Client: The target is a DUF2188 domain-containing protein from Saccharopolyspora: MSVLHVVPAERIGDGWKVVGADAAERRVPCQADAVEDACLELRYEGGEVVIHDLRGRVRDKRTVRPG

The starting nanobody, numbered sequentially along the chain, is: QVQLVESGGGLVQAGGSLRLSCAASGRISSNGAFGWFRQAPGKEREFVAVVKVSGGDTDYAHSVKGRFTISRDNAKNTVYLQMNSLKPEDTAVYYCAVEREISSGIWDIYWGQGTQVTVSS

Predicted structure:
Amino acid sequence: MSVLHVVPAERIGDGWKVVGADAAERRVPCQADAVEDACLELRYEGGEVVIHDLRGRVRDKRTVRPG
Amino acid sequence: QVQLVESGGGLVQAGGSLRLSCAASGRISSNGAFGWFRQAPGKEREFVAVVKVSGGDTDYAHSVKGRFTISRDNAKNTVYLQMNSLKPEDTAVYYCAVEREISSGIWDIYWGQGTQVTVSS
């Protein structure tokens, strides 16, 4: 099962990023777009999207069913 | 749509104190949080302190606990960082941040421009 993380970008002002075991990091301005990108990446294989808050703690998890 | 303006930074000798302020303009959700972060040259951003808008719960990085105090003014959307017993290792640009829920389950983080704190030995 693949796990992707949506975290605040490390540089201030760079928004959010999607981080995974084999995925290249991508930076987007808003969390909604990062979550959507992560869910779409997992659409066929399924997995879990873990969403982090300002401090880097887990706020939410979403399960993406295999398509 | 949230602007943050930090102030209060400067040059201080070790053992001294500074008080940082951060004024937020725009809507702040009651389930949000204010935070202070810092970044020294060549290092990653470091968490310093956080306070929840509702309930006032606070948390601190271990390196500043007992020396720094985060507080806020409920009436003005302003957060403060009282920094006591300053050490040269506290030298950094300090950034205010706010975390706001912008729609159900969707959050954003807004950052200030930063204010320089320099602690000389």

Consultant: Every structure and binding change here is a computer prediction, with nothing measured in the lab.

Client: What does D108W, in the binder's CDR3, do?

Consultant: It is predicted to destabilize the complex. Neither the start nor the mutant settles into a reliable pose, so contacts cannot explain why. The starting sequence remains the working design.

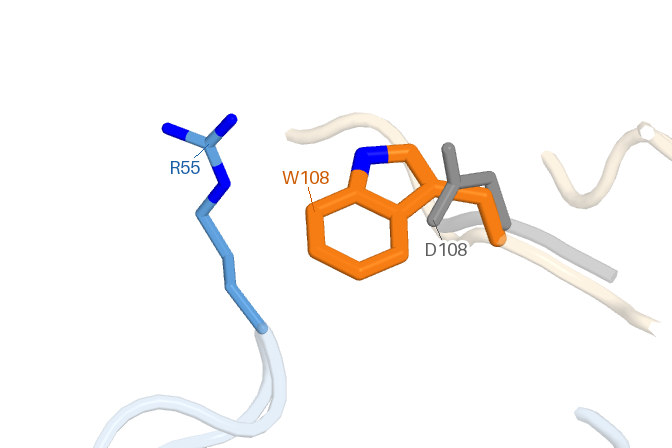
D108W near target R55, with the old binder laid onto the new pose, the old side chain gray, the new one orange and target residues blue. In every panel, a dashed line is a polar contact in that particular model; the text counts only contacts that most of the models share.

Client: What about E101D and I106Y together, both in CDR3?

Consultant: The modelled interface improves greatly, and a defined pose appears. Binder D101 forms a salt bridge with target R59, while Y106 rests against the target's helical residues A32, V35 and E36 and hydrogen-bonds to E36. A short acid suits arginine, and tyrosine offers both a packing ring and a polar tip, though neither edit can be credited alone. Both enter the working design.

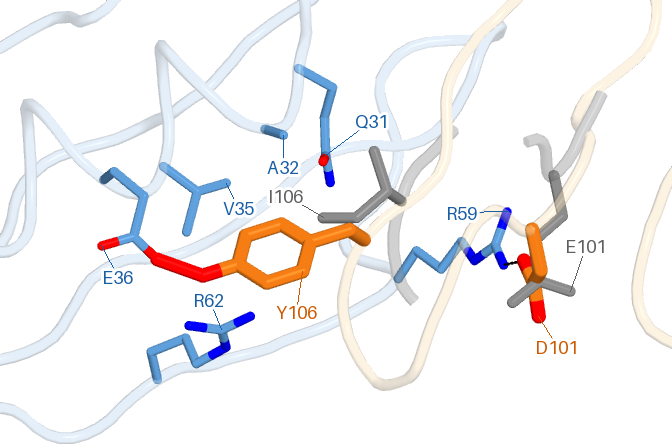
I106Y and E101D with target Q31, A32, V35, E36, R59 and R62.

Client: And D59N in CDR2?

Consultant: The modelled interaction gets weaker. Binder D59 makes salt bridges with target R55 and R57, whereas neutral asparagine only touches and hydrogen-bonds to R55. The bond from Y106 to target E36 also goes. These loop arginines seem to want a negative charge, so D59 stays.

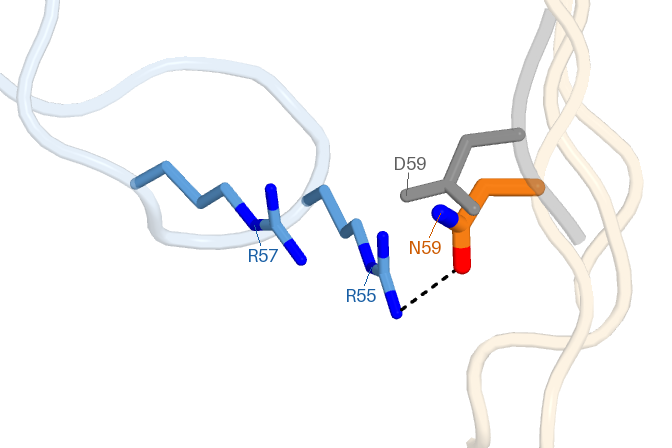
D59N with target R55 and R57.

Client: How do the CDR3 edits E99Y and D108E fare as a pair?

Consultant: They are predicted to destabilize the complex severely, leaving no dependable pose. In the working design, E99 lies against target D53 and L54, hydrogen-bonds to the L54 backbone and pairs with R59. Binder D108 hydrogen-bonds to target W16 and the Q31 backbone. Tyrosine cannot replace that salt bridge, but this mutant cannot separate the two edits. Neither is kept.

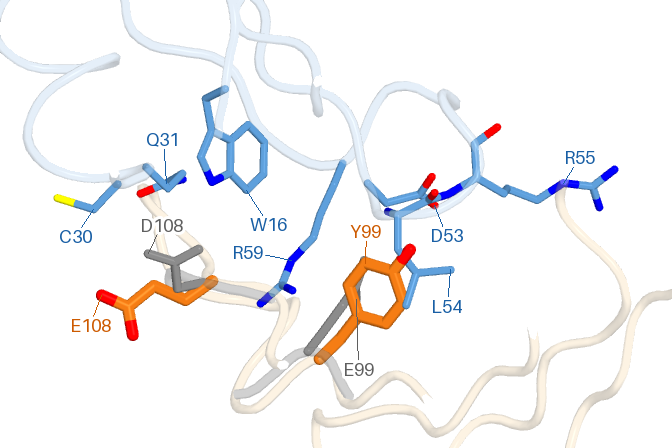
E99Y and D108E, laid onto the earlier design's pose, with target W16, C30, Q31, D53, L54, R55 and R59.

Client: What happens with A97V, at the base of CDR3?

Consultant: The modelled interface deteriorates sharply, and the pose becomes uncertain. Binder A97 only grazes target L54, which does little to explain so large an effect. Branched valine may crowd that spot or disturb the loop's base. Alanine is retained.

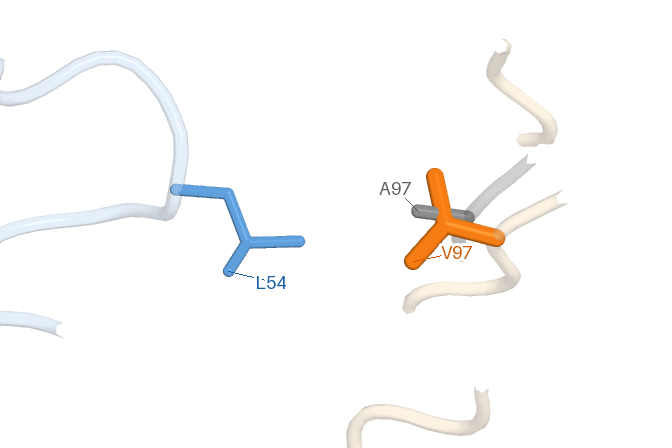
A97V with target L54.

Client: Suppose Y106L is combined with D108N in CDR3?

Consultant: The modelled interaction gets much weaker, with no convincing pose. Leucine lacks the ring and hydroxyl that Y106 presents to the target helix, and asparagine removes the charge from a residue bonded to target W16 and Q31. Either or both could be responsible, and the working design is unchanged.

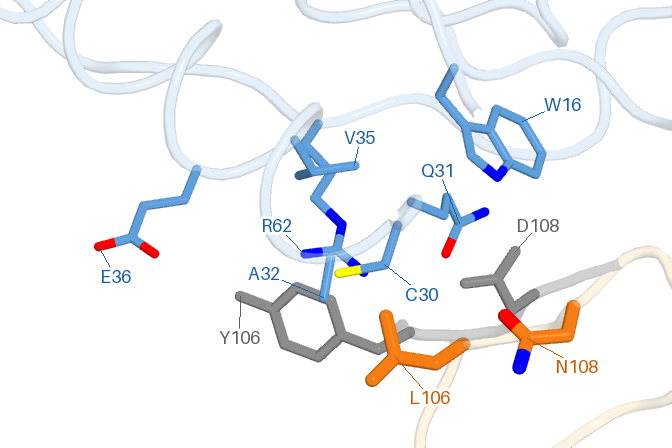
Y106L and D108N with target W16, C30, Q31, A32, V35, E36 and R62.

Client: What does I109F do in CDR3?

Consultant: It is predicted to destabilize the complex considerably. Like isoleucine, phenylalanine touches target P8, W16 and L54, and it also reaches D53. Binder W111 gains contact with L54, but E99 loses both its packing there and its hydrogen bond to the L54 backbone. The bigger ring probably displaces a useful neighbor, so I109 stays.

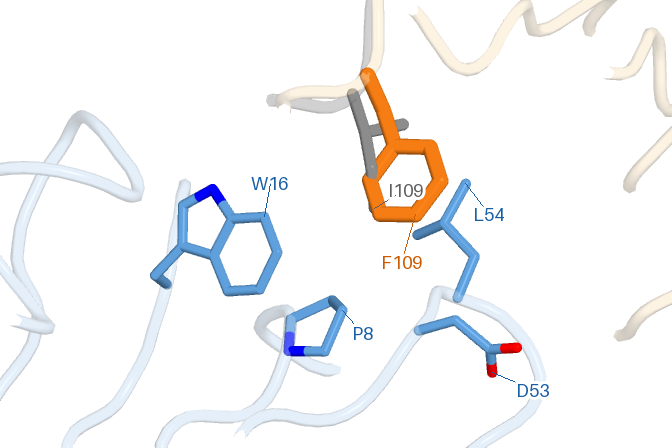
I109F with target P8, W16, D53 and L54.

Client: And Y106F by itself?

Consultant: The modelled interface deteriorates. The ring still sits on target A32 and V35, but the packing and hydrogen bond with E36 disappear. Since only the hydroxyl is removed, that group appears to be useful, and tyrosine is kept.

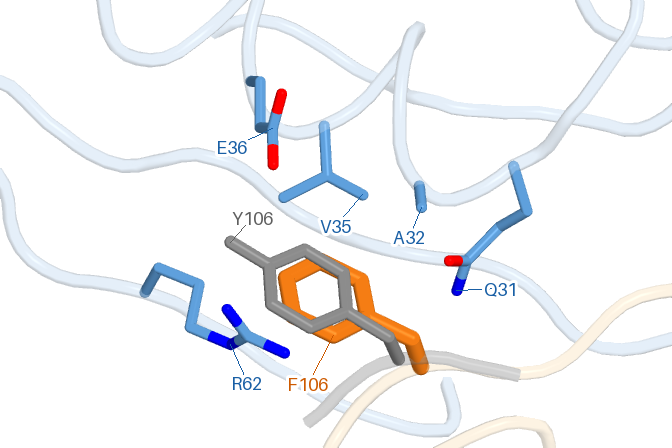
Y106F with target Q31, A32, V35, E36 and R62.

Client: How about D101W in CDR3?

Consultant: The modelled interaction weakens drastically, and no trustworthy pose remains. Binder D101 forms a salt bridge with target R59. Tryptophan can stack on arginine in principle, but here its bulk and lack of charge seem a poor exchange. The edit is dropped.

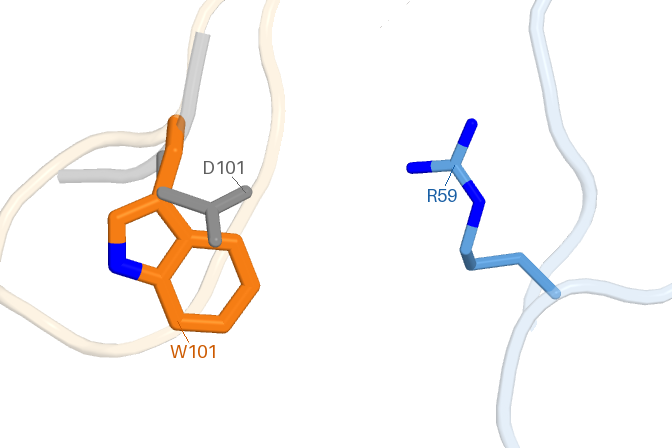
D101W with target R59.

Client: What comes of W107Y, also in CDR3?

Consultant: This edit is predicted to destabilize the complex badly, and the pose is no longer clear. Binder W107 nestles against target W16, Q31, I51 and R59, and its backbone hydrogen-bonds to Q31. Tyrosine's smaller, more polar ring probably cannot fill the same space. Tryptophan remains.

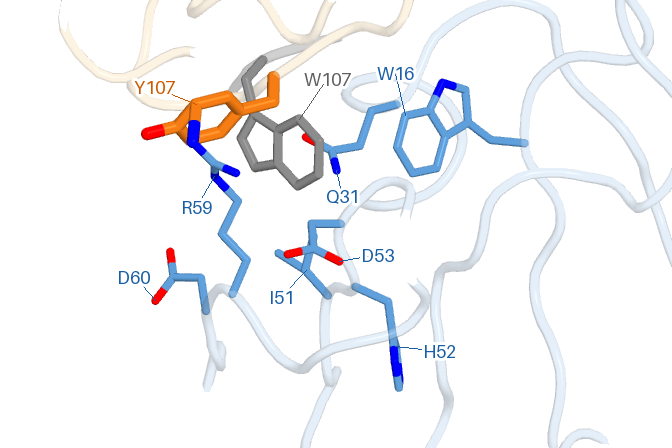
W107Y with target W16, Q31, I51, H52, D53, R59 and D60.

Client: What about N31L in CDR1?

Consultant: The modelled interaction gets weaker. Binder N31 just brushes target R59, and leucine makes no lasting contact with the target. Binder W107 also loses its packing on target Q31, so the effect may be indirect, through the arrangement of the loops. The edit is not kept.

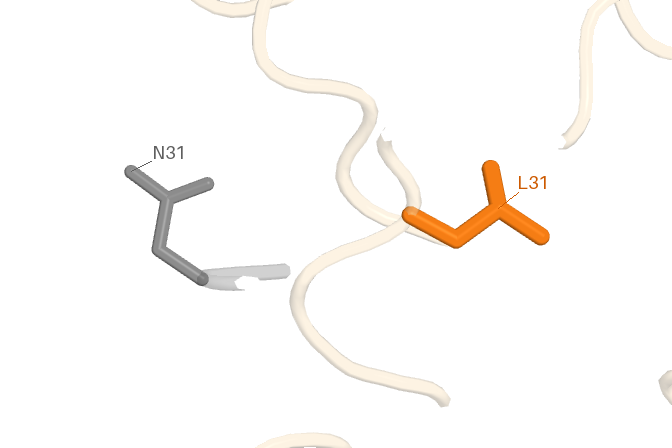
N31L, with the old binder laid onto the new pose and no target residue close enough to draw.

Client: And D108E alone?

Consultant: The modelled interface improves. Glutamate preserves the hydrogen bonds to target W16 and the Q31 backbone, and adds packing on C30. Its extra methylene seems to supply reach without sacrificing the acid group. This also points to E99Y as the likely problem in the earlier pair. E108 joins the working design.

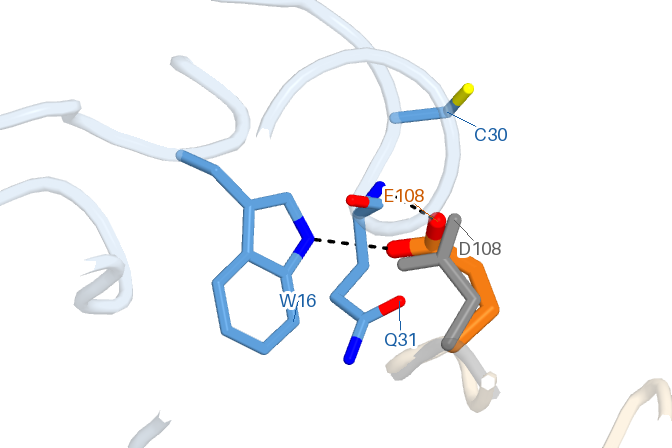
D108E with target W16, C30 and Q31.

Client: How does W107F compare with that design?

Consultant: The modelled interaction gets far weaker. Phenylalanine still meets target W16, Q31 and R59 and picks up D53, but it loses I51, D60 and the backbone hydrogen bond to Q31. Elsewhere, binder E99 stops packing on target R59, and framework R45 rearranges against target E10. Both single-ring replacements fare poorly, suggesting that the site needs tryptophan's full size and shape. W107 stays.

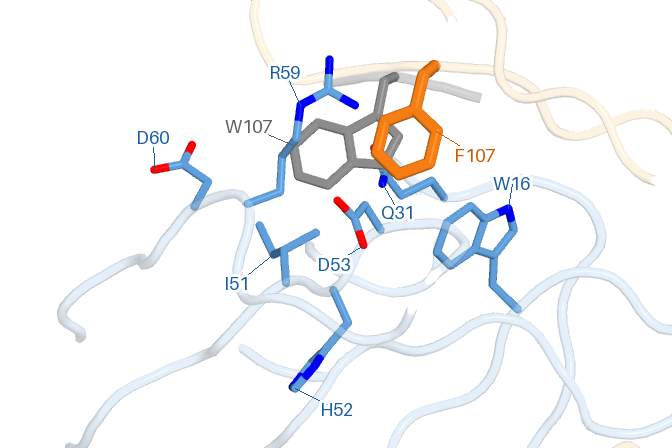
W107F with target W16, Q31, I51, H52, D53, R59 and D60.

Client: What does D101T do?

Consultant: It is predicted to destabilize the complex. Threonine hydrogen-bonds to target R59 where aspartate makes a salt bridge. It costs less than tryptophan does on the earlier design, but both results suggest that charge matters here. The working design keeps D101.

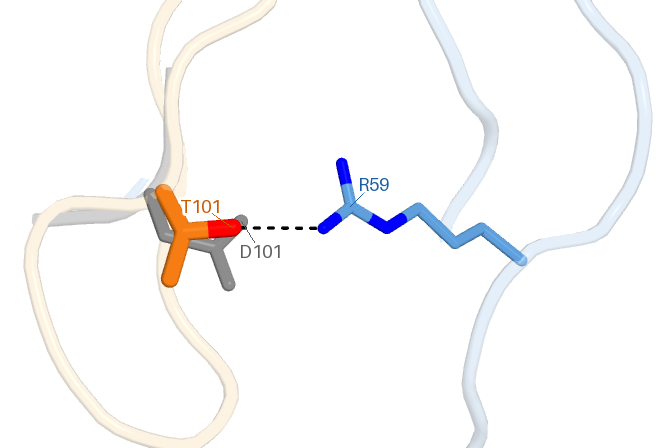
D101T with target R59.

Client: And A33D in CDR1?

Consultant: The modelled interface deteriorates markedly. Binder A33 lightly touches target L54, whereas aspartate puts a negative charge close to target D53. Binder W111 gains contact with L54, but E99 stops packing on target D53 and R59, and D101 loses its salt bridge. Repulsion plausibly unsettles this whole network, so alanine stays.

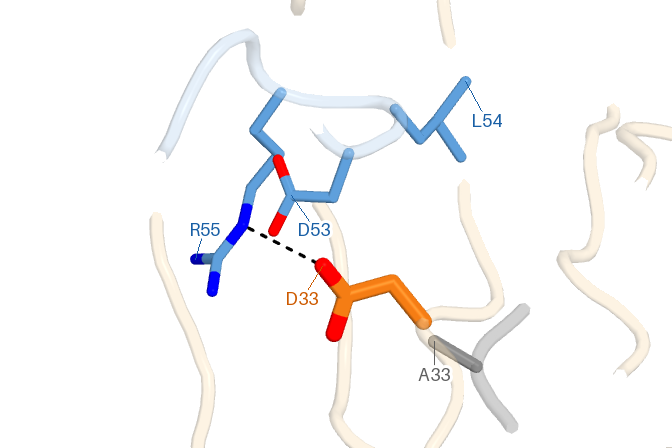
A33D with target D53, L54 and R55.

Client: What happens with G32Y, next door in CDR1?

Consultant: It is predicted to stabilize the complex. Binder G32 has no steady contact, while tyrosine lies against target R59, a good partner for an aromatic ring. Binder E108 gains packing on target W16. In the framework, R45 changes how it bonds to the backbone of target E10 and now touches R11, while E44 loses its like-charge contact with E10. These shifts may contribute too. Y32 is carried forward.

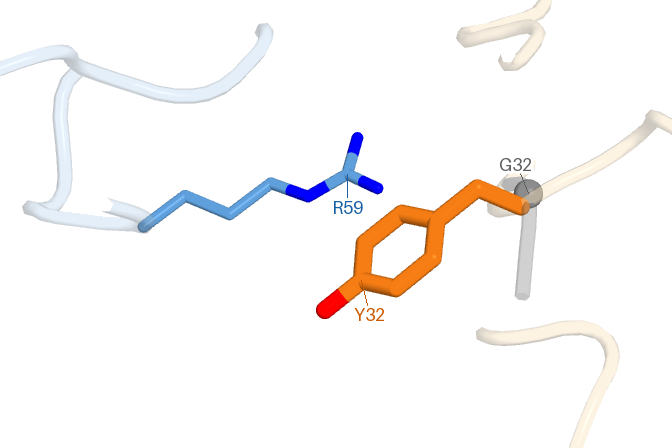
G32Y with target R59.

Client: What about Y32W in CDR1 together with Y106F in CDR3?

Consultant: The modelled interaction gets much weaker, and the pose becomes unreliable. The edits replace the ring lying on target R59 with a larger one and remove the hydroxyl bonded to target E36. Y106F is unfavorable alone on an earlier design, but the share due to Y32W is unknown. Neither is adopted.

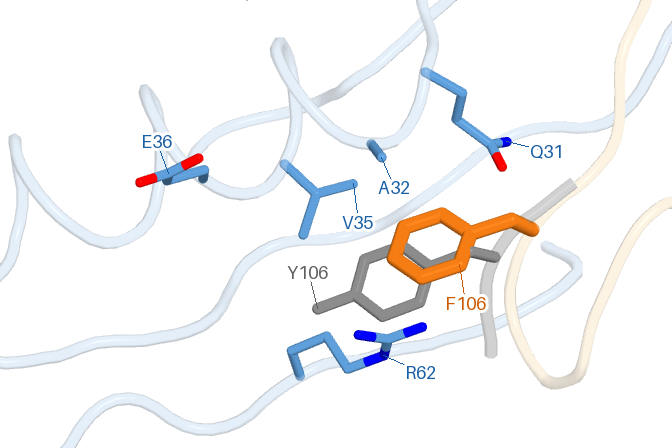
Y106F with target Q31, A32, V35, E36 and R62.

Client: Which design comes out best overall?

Consultant: The one carrying G32Y, E101D, I106Y and D108E. Its modelled interface is greatly improved over the start, and its pose is predicted with confidence.

Its sequence is: QVQLVESGGGLVQAGGSLRLSCAASGRISSNYAFGWFRQAPGKEREFVAVVKVSGGDTDYAHSVKGRFTISRDNAKNTVYLQMNSLKPEDTAVYYCAVERDISSGYWEIYWGQGTQVTVSS

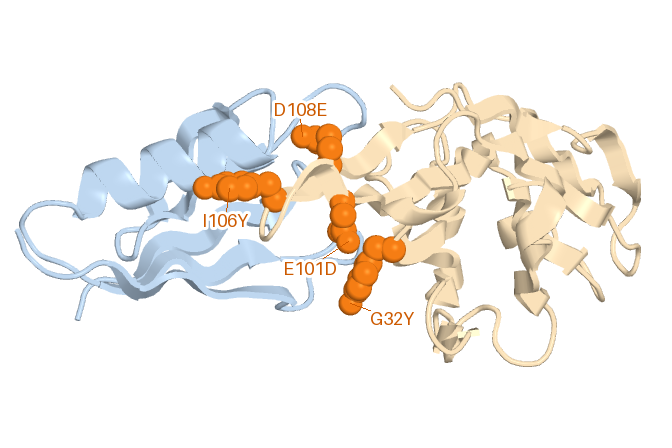
The final complex, with the target pale blue, the binder pale orange and side chains that differ from the start as orange spheres.

Client: So what does this target want from a binder?

Consultant: The predictions favor an interface carried mainly by CDR3, with acids facing the target's arginines. Binder E99 and D101 pair with target R59, which also takes the ring of binder Y32, and binder D59 pairs with target R55.

They also favor closely fitted side chains along the rest of CDR3. Position 106 suits tyrosine, with its ring on target A32 and V35 and its hydroxyl at E36. Position 107 suits tryptophan, spanning target W16, Q31, I51, R59 and D60. Glutamate at 108 reaches target W16, C30 and Q31, and isoleucine at 109 fits against target P8, W16 and L54. The framework adds support, with F37 on target L54, F47 on R55, R45 along A9 to I12, and Y95 and W111 on I12, though no mutant probes these positions.

In the binder, the predictions argue against neutralizing the acids at 59 and 101, shrinking the ring at 107, removing the hydroxyl at 106 or putting leucine at 31. Near target L54, they disfavor extra bulk at binder 97 and 109, and an acid at binder 33, where it would face target D53.